# Designing a minibinder against Enterocin A Immunity

The target is Enterocin A Immunity: MGIQNEICTDLLDELNIVKDSDETIMTLKVKNAINEIINRRSYPSHFTNDDIERDLKKLYSNIHDLALYDYNQIGAEGQTSHSSNGTSRTWKDREDCLKGVFAWAGF

The starting binder is: SMRAIIKAKGVDVDEFMTKLVKADEEEVAAALDMEPDNNYYANMIEKIQKNPDLLDKVLAVLQ

Here is the predicted structure of the unmutated complex.
Amino acid sequence: MGIQNEICTDLLDELNIVKDSDETIMTLKVKNAINEIINRRSYPSHFTNDDIERDLKKLYSNIHDLALYDYNQIGAEGQTSHSSNGTSRTWKDREDCLKGVFAWAGF
Amino acid sequence: SMRAIIKAKGVDVDEFMTKLVKADEEEVAAALDMEPDNNYYANMIEKIQKNPDLLDKVLAVLQ
Repeated sequence: MGIQNEICTDLLDELNIVKDSDETIMTLKVKNAINEIINRRSYPSHFTNDDIERDLKKLYSNIHDLALYDYNQIGAEGQTSHSSNGTSRTWKDREDCLKGVFAWAGF
Repeated sequence: SMRAIIKAKGVDVDEFMTKLVKADEEEVAAALDMEPDNNYYANMIEKIQKNPDLLDKVLAVLQ
């Protein structure tokens, strides 16, 4: 998927990421961001992969910011240091990345 | 809602949205006098909800 590679390349360049393990983590965060946005958009069943990619290009900033947000949270997450209440991440800040990502039926 | 505004113009909503996905975002953004690299759909919806006549400019681009 071209948009996935484009965003991943941009983020690696922005953060000067050169370590292979960090590149792999960023790639996974971009892939996950794309999947979450596709799920939220709930495209009609007749949409082709090309149609979806055209729409994702219009959502570049959402994908970019969501992947960056999740990448930056790795060291700040309470998950490894015990966060049974899950308060290490504010829902509002993450949802800012998803502004304008409405379900197809809810447009 | 945007669906109601589109329907009031006599336009099939799913056809409109399909054309919007396929359209050049820079042409649509220019018609609405907005930046194409911001929250594209949120900005478009906000502008048209404030002034439904702006939908006519988008429809002209999508023809």

All structures and changes in binding described here are predictions, not measurements.

## Round 1

Problem. Binder Asn39, in a loop, rests against target Lys99. What does Asn39 to Gln do?

Solution. Predicted affinity is about the same, so the starting design remains the parent, the best binder so far. Gln39 only grazes target Asn62, Asp96 and Lys99, suggesting that the longer amide finds no useful partner.

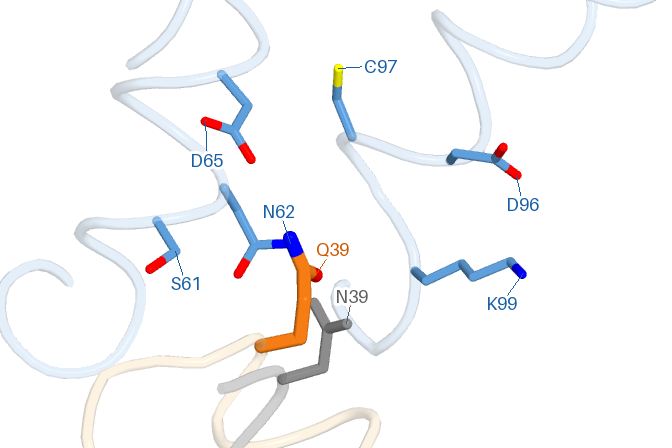
Asn39 to Gln near target Asn62, Asp96 and Lys99, with the old side chain gray, the new one orange and target residues blue. Only one of the repeated predictions is pictured each time, with dashes for its possible hydrogen bonds; the text counts only contacts that most of the models share.

## Round 2

Problem. Binder Tyr41, in helix 4, hydrogen-bonds to target Asp55 and lies against Asp55, Lys58 and Leu59. How does Tyr41 to Trp fare?

Solution. It ranks far worse, and no reliable binding arrangement emerges. The indole is probably too bulky, and it lacks tyrosine's hydroxyl.

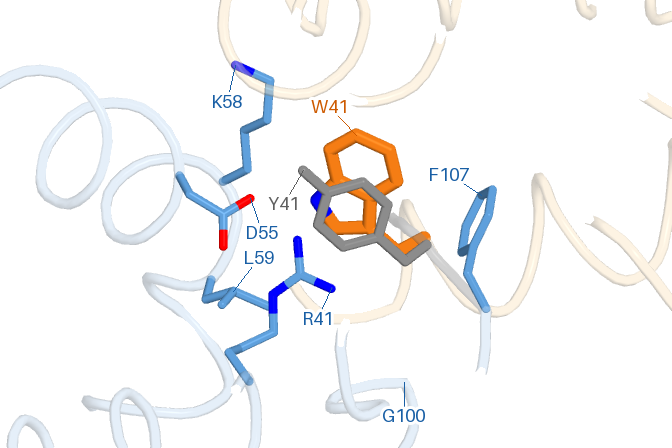
Tyr41 to Trp, laid onto the parent's pose, near target Asp55, Lys58 and Leu59.

## Round 3

Problem. Binder Lys22, in helix 2, only brushes target Asp51, Arg54 and Lys58. What follows from Lys22 to Arg?

Solution. Predicted affinity rises, and this variant becomes the parent. Arg22 forms a salt bridge with target Asp51 and lies along Arg54, while binder Thr18 gains contact with target Phe47. The salt bridge seems to outweigh repulsion between the two arginines.

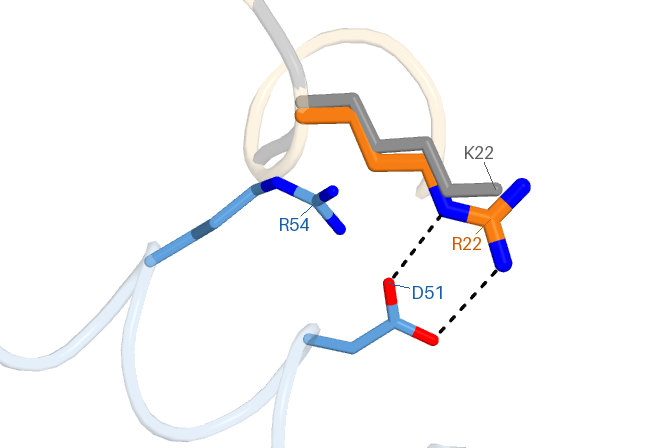
Lys22 to Arg beside target Asp51 and Arg54.

## Round 4

Problem. Binder Met17, in helix 2, nestles against target Trp104 and Phe107. Does Met17 to Ile help or hurt?

Solution. It is expected to hurt badly, and the binder cannot be placed with confidence. Flexible methionine can mould itself to aromatic rings in a way that shorter, branched isoleucine probably cannot.

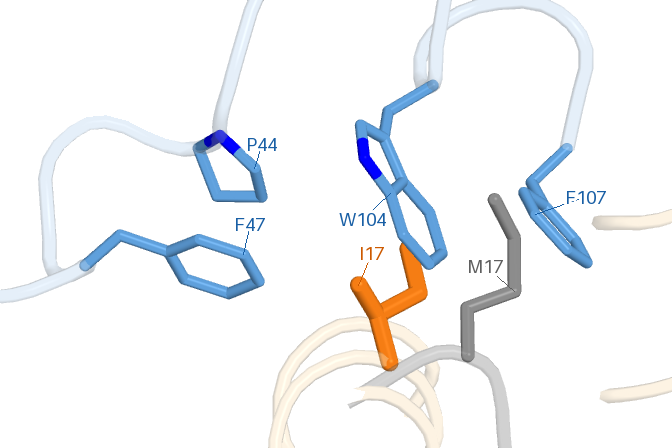
Met17 to Ile near target Trp104 and Phe107.

## Round 5

Problem. Binder Tyr41 donates a hydrogen bond to the acidic target residue Asp55. What happens with Tyr41 to Arg?

Solution. Computed binding goes down sharply. The new arginine makes a salt bridge with target Asp55 and a hydrogen bond to the Trp104 backbone, but comes close to the target's own Arg41, a like charge. The binder shifts: its Asp14 and Met17 meet target His46 and Pro44, respectively, and its Arg3 lets go of Trp104 and Ala105. The new contacts apparently cannot repay the lost fit.

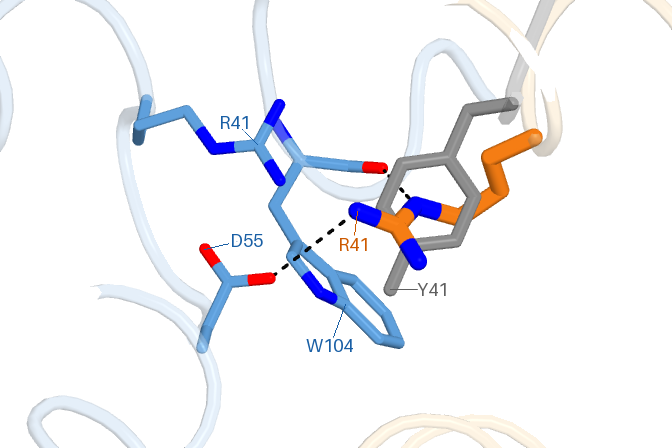
Tyr41 to Arg, with the parent laid onto the new pose, near target Arg41, Asp55 and Trp104.

## Round 6

Problem. Binder Phe16, in helix 2, touches target Phe107. What is the effect of Phe16 to Leu?

Solution. Predicted affinity falls steeply. Leu16 keeps no lasting contact with the target, and binder Thr18 loses target Phe47. The ring may both reach the target and brace the binder's helices.

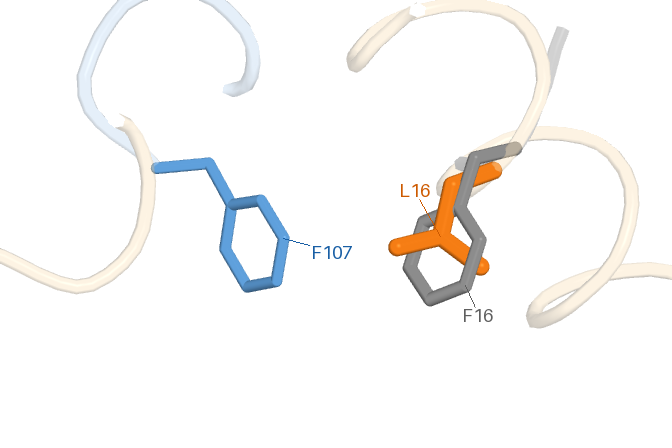
Phe16 to Leu near target Phe107.

## Round 7

Problem. Binder Val21, in helix 2, sits against target Phe47, Asp55 and Trp104, and its backbone hydrogen-bonds to Lys58. How does Val21 to Met compare?

Solution. It ranks far worse, leaving the binder's position uncertain. The site likely fits a compact nonpolar group and has no room for a long one.

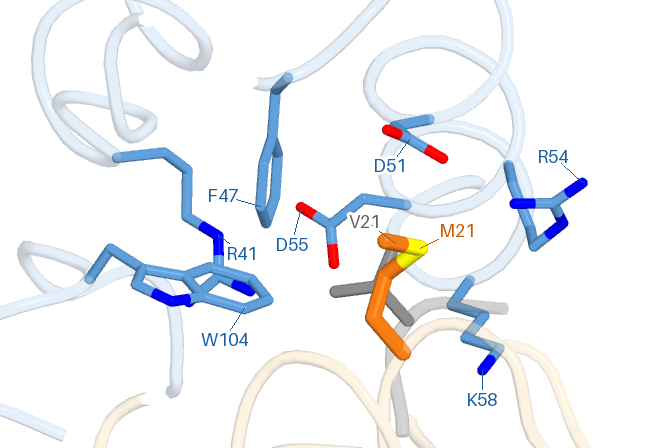
Val21 to Met among target Phe47, Asp55, Lys58 and Trp104.

## Round 8

Problem. Binder Glu25, in helix 3, leans on target Lys58. Which way does Glu25 to Ser move the prediction?

Solution. Computed binding goes up, making this the new parent. Ser25 still touches target Lys58, which gains a hydrogen bond to the backbone of binder Leu20. Glutamate was making no salt bridge, and a smaller neighbour may let the lysine settle against the binder's backbone.

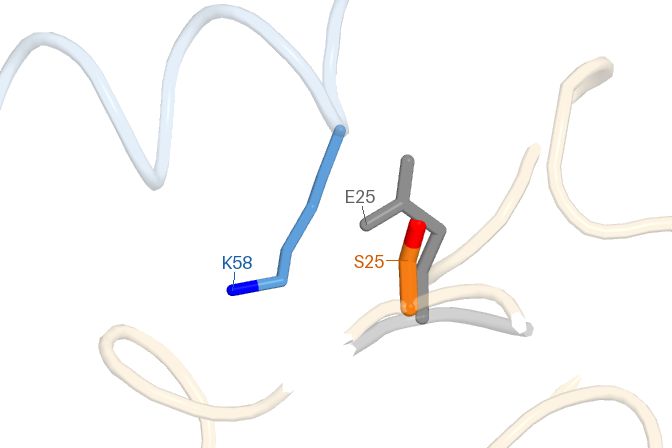
Glu25 to Ser beside target Lys58.

## Round 9

Problem. In the current parent, binder Tyr41 contacts target Phe102 as well as Asp55, Lys58 and Leu59. What comes of Tyr41 to Asn?

Solution. Predicted affinity falls a long way, and no dependable complex is found. Asparagine can form hydrogen bonds, but is probably too short to reach target Asp55 or fill the ring's space.

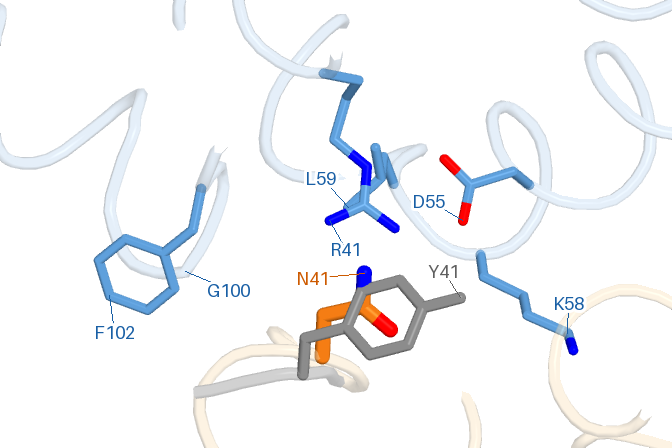
Tyr41 to Asn near target Asp55, Lys58, Leu59 and Phe102.

## Round 10

Problem. Binder Tyr41 offers its hydroxyl to target Asp55. How does Tyr41 to Phe, which removes only that group, turn out?

Solution. It ranks worse, though less severely than the other mutations here. The ring keeps target Lys58 and Leu59 but loses Asp55 and Phe102, and binder Leu20 loses its hydrogen bond to Lys58. Both the ring's shape and its hydroxyl appear to matter.

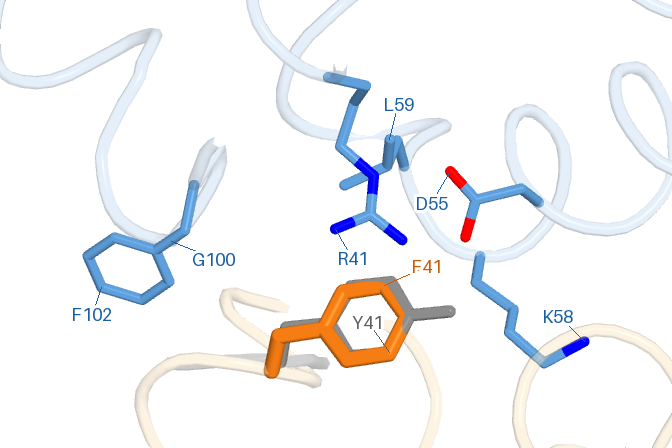
Tyr41 to Phe near target Asp55, Lys58, Leu59 and Phe102.

## Round 11

Problem. Binder Arg22 pairs with target Asp51 while lying near the positive Arg54. What does Arg22 to Leu do?

Solution. The mutation is expected to hurt. Leu22 merely skims target Asp51, Arg54 and Lys58. Repulsion and salt bridge vanish together, supporting the idea that the bridge is worth its cost.

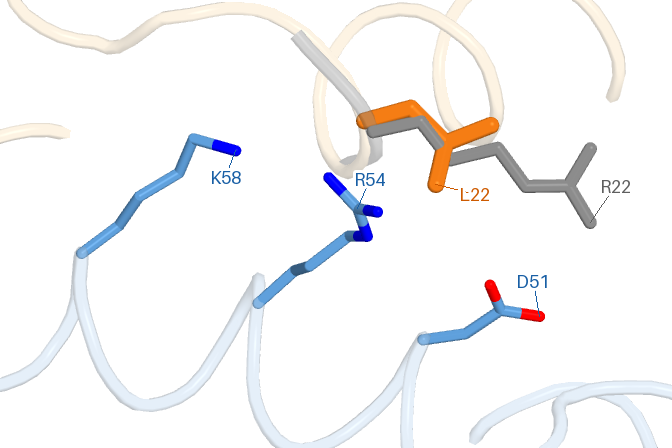
Arg22 to Leu near target Asp51, Arg54 and Lys58.

## Round 12

Problem. Binder Val21 contacts target Phe47, Asp55 and Trp104, with a backbone hydrogen bond to Lys58. What about Val21 to Asp?

Solution. Computed binding goes down drastically. The binder docks differently, with Asp21 making only glancing contact with target Lys58. Burying a carboxylate between aromatic rings and beside another aspartate is probably too costly.

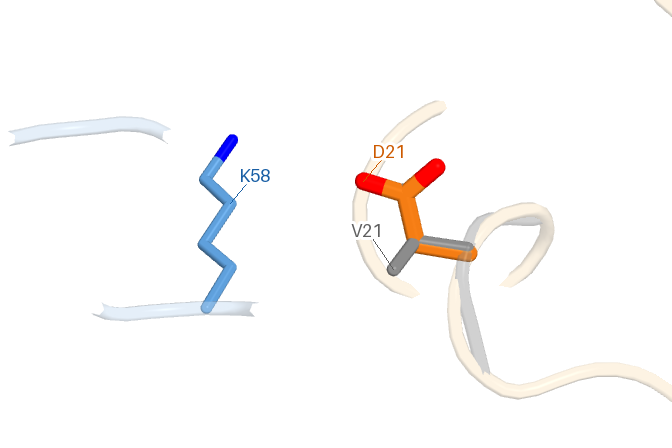
Val21 to Asp, with the parent laid onto the new pose, near target Lys58.

## Round 13

Problem. Binder Arg3, in helix 1, hydrogen-bonds to the backbone of target Trp104 and Ala105, touches Ala105 and Phe107, and shares a backbone hydrogen bond with Phe107. How does Arg3 to Glu rank?

Solution. It ranks worse. Only the backbone bond to target Phe107 survives, although binder Asp14 and Thr18 pick up target His46. Glutamate cannot donate hydrogen bonds to backbone carbonyls, which likely explains the loss.

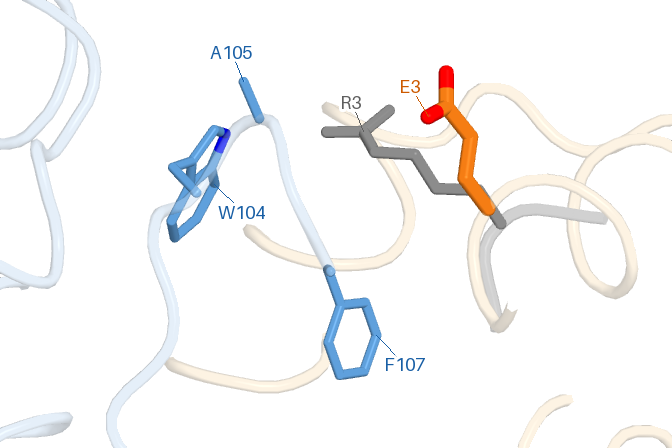
Arg3 to Glu beside target Trp104, Ala105 and Phe107.

## Round 14

Problem. Binder Ala42, in helix 4, touches target Lys99. What results from Ala42 to Ile?

Solution. Predicted affinity falls. Ile42 reaches target Gly100 as well as Lys99, but the backbone of binder Asn39 loses a hydrogen bond to target Ser61. The added bulk may nudge the neighbouring loop away.

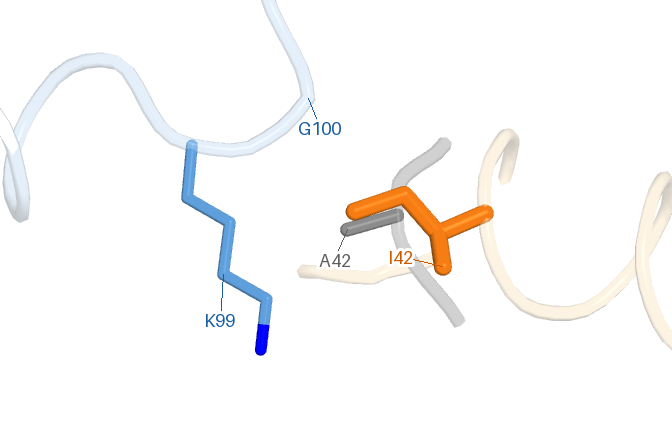
Ala42 to Ile against target Lys99 and Gly100.

## Round 15

Problem. Binder Val21 lies against target Phe47, Asp55 and Trp104. What happens with Val21 to Thr, which swaps a methyl for a hydroxyl?

Solution. Computed binding goes down. The binder adopts another orientation, with Thr21 just brushing target Lys99 and Gly100. Since the two side chains have similar shapes, the site seems to need nonpolar character as well as the right size.

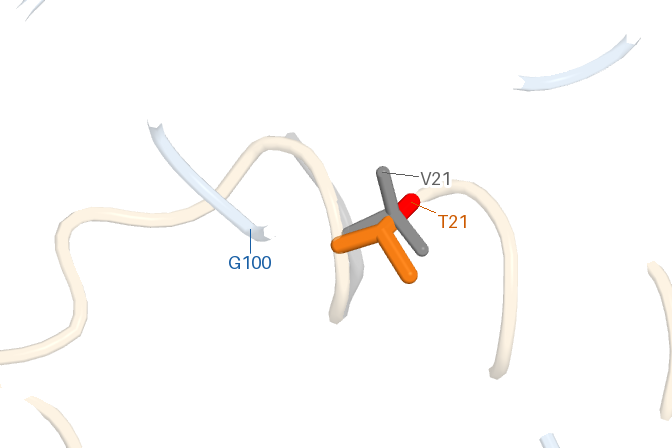
Val21 to Thr, with the parent laid onto the new pose, near target Gly100.

## Round 16

Problem. Binder Ile45, in helix 4, rests on target Phe102 and Phe107. Does Ile45 to Val help or hurt?

Solution. It is expected to help, and the variant takes over as parent. Val45 keeps both rings. Binder Tyr41 gains contact with target Arg41, while binder Phe16 loses target Phe107. A smaller nonpolar group may let helix 4 seat more closely, though this exchange of contacts does not clearly explain the gain.

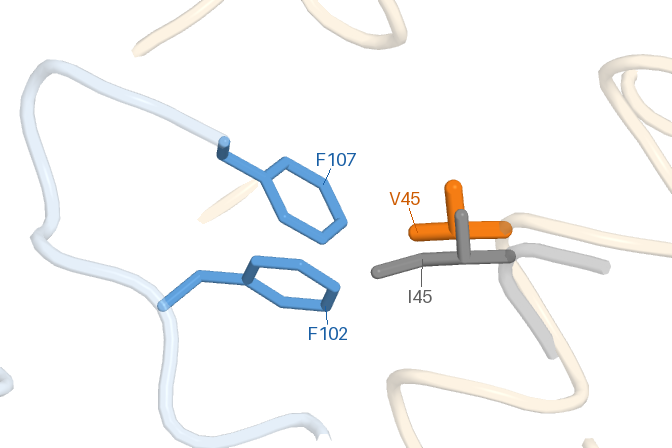
Ile45 to Val against target Phe102 and Phe107.

## Round 17

Problem. Binder Ser25 sits next to target Lys58. What is the effect of Ser25 to Trp?

Solution. Predicted affinity falls sharply. Trp25 still touches target Lys58, binder Asn38 reaches target Ser61, and binder Tyr41 gains a hydrogen bond to target Arg41. These contacts do not account for the drop, but a preference for small side chains would fit both mutations at this position.

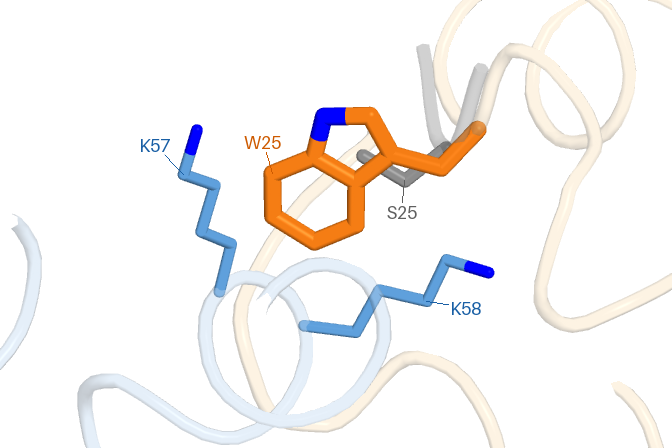
Ser25 to Trp near target Lys57 and Lys58.

## Round 18

Problem. Binder Asp14, in helix 2, hydrogen-bonds to target Trp104. How does Asp14 to Gln fare?

Solution. It ranks worse. Gln14 touches target Trp104 without the hydrogen bond. Binder Phe16 regains target Phe107, but binder Arg3 loses its bonds to the Trp104 and Phe107 backbones and its snug fit against Ala105. The short carboxylate may help hold this target loop where Arg3 can grip it.

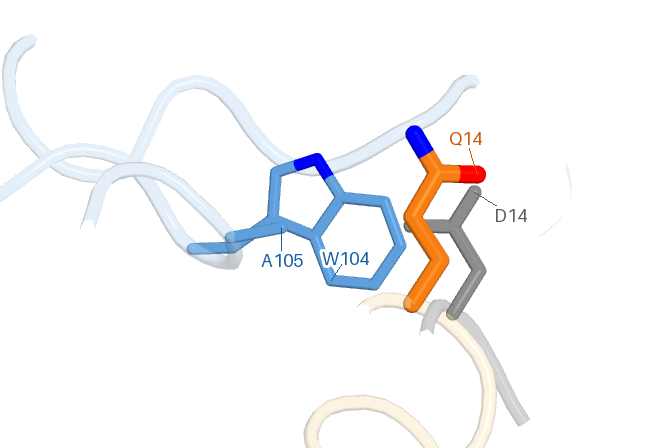
Asp14 to Gln near target Trp104 and Ala105.

## Round 19

Problem. Binder Val45 contacts target Phe102 and Phe107. What follows from Val45 to Gln?

Solution. Computed binding goes down. Gln45 retains only target Phe102, and binder Arg3 and Ile6 no longer lie against Phe107. Binder Asn38 gains a hydrogen bond to target Ser61, but a longer, polar side chain probably disturbs the hydrophobic cluster.

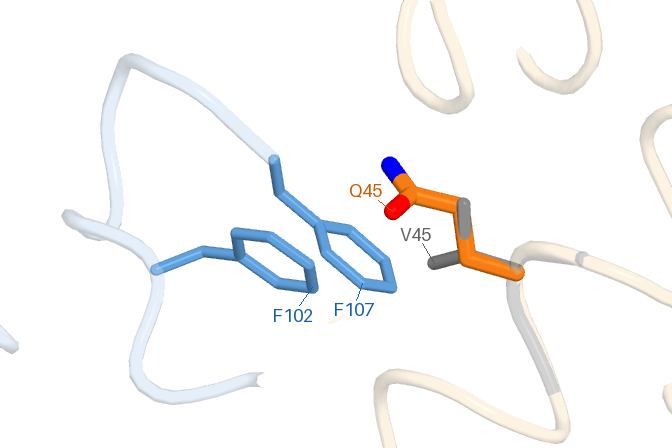
Val45 to Gln near target Phe102 and Phe107.

## The final design

The best design is the parent from round 16, carrying Lys22 to Arg, Glu25 to Ser and Ile45 to Val. It ranks far better than the start, and its interface is predicted with confidence.

Its sequence is: SMRAIIKAKGVDVDEFMTKLVRADSEEVAAALDMEPDNNYYANMVEKIQKNPDLLDKVLAVLQ

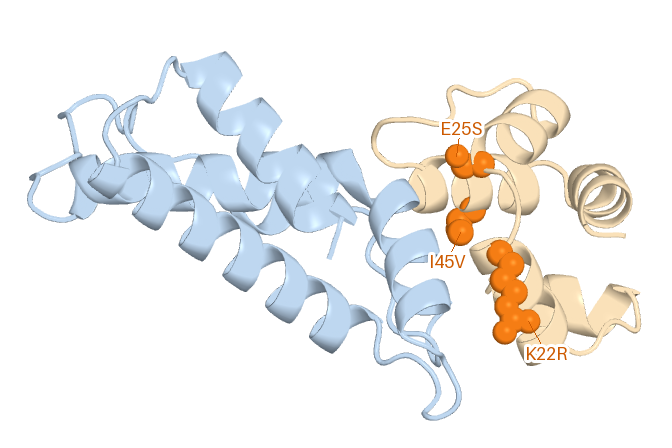
The final complex, with the target pale blue, the binder pale orange and the side chains that differ from the start as orange spheres.

## What the target wants

The predictions favor a closely fitted nonpolar surface over the target's Phe47, Phe102, Trp104 and Phe107. On the binder, that means flexible Met17 and compact Val21 and Val45, with Met2, Ile6 and Thr18 adding contacts that no mutation tests. Binder Phe16 is preferred to leucine, although it no longer touches the target in the final design.

They also favor precisely placed polar groups. Binder Tyr41 supplies a ring against target Lys58 and Leu59 and a hydroxyl for Asp55. Binder Arg22 pairs with target Asp51, binder Arg3 bonds to the backbone of target Trp104 and Ala105, and binder Asp14 accepts a hydrogen bond from Trp104. Target Lys58 bonds to the backbone of binder Leu20, Val21 and Ala23, and does best with a small neighbour such as binder Ser25.

The predictions disfavor bulk at binder positions 21, 25 and 42, polar side chains at 21 and 45, branched isoleucine at 17, loss of the charge at 3, 14 or 22, and every tested replacement for Tyr41. Extra contacts alone are a poor guide, since several variants gain them and still rank worse.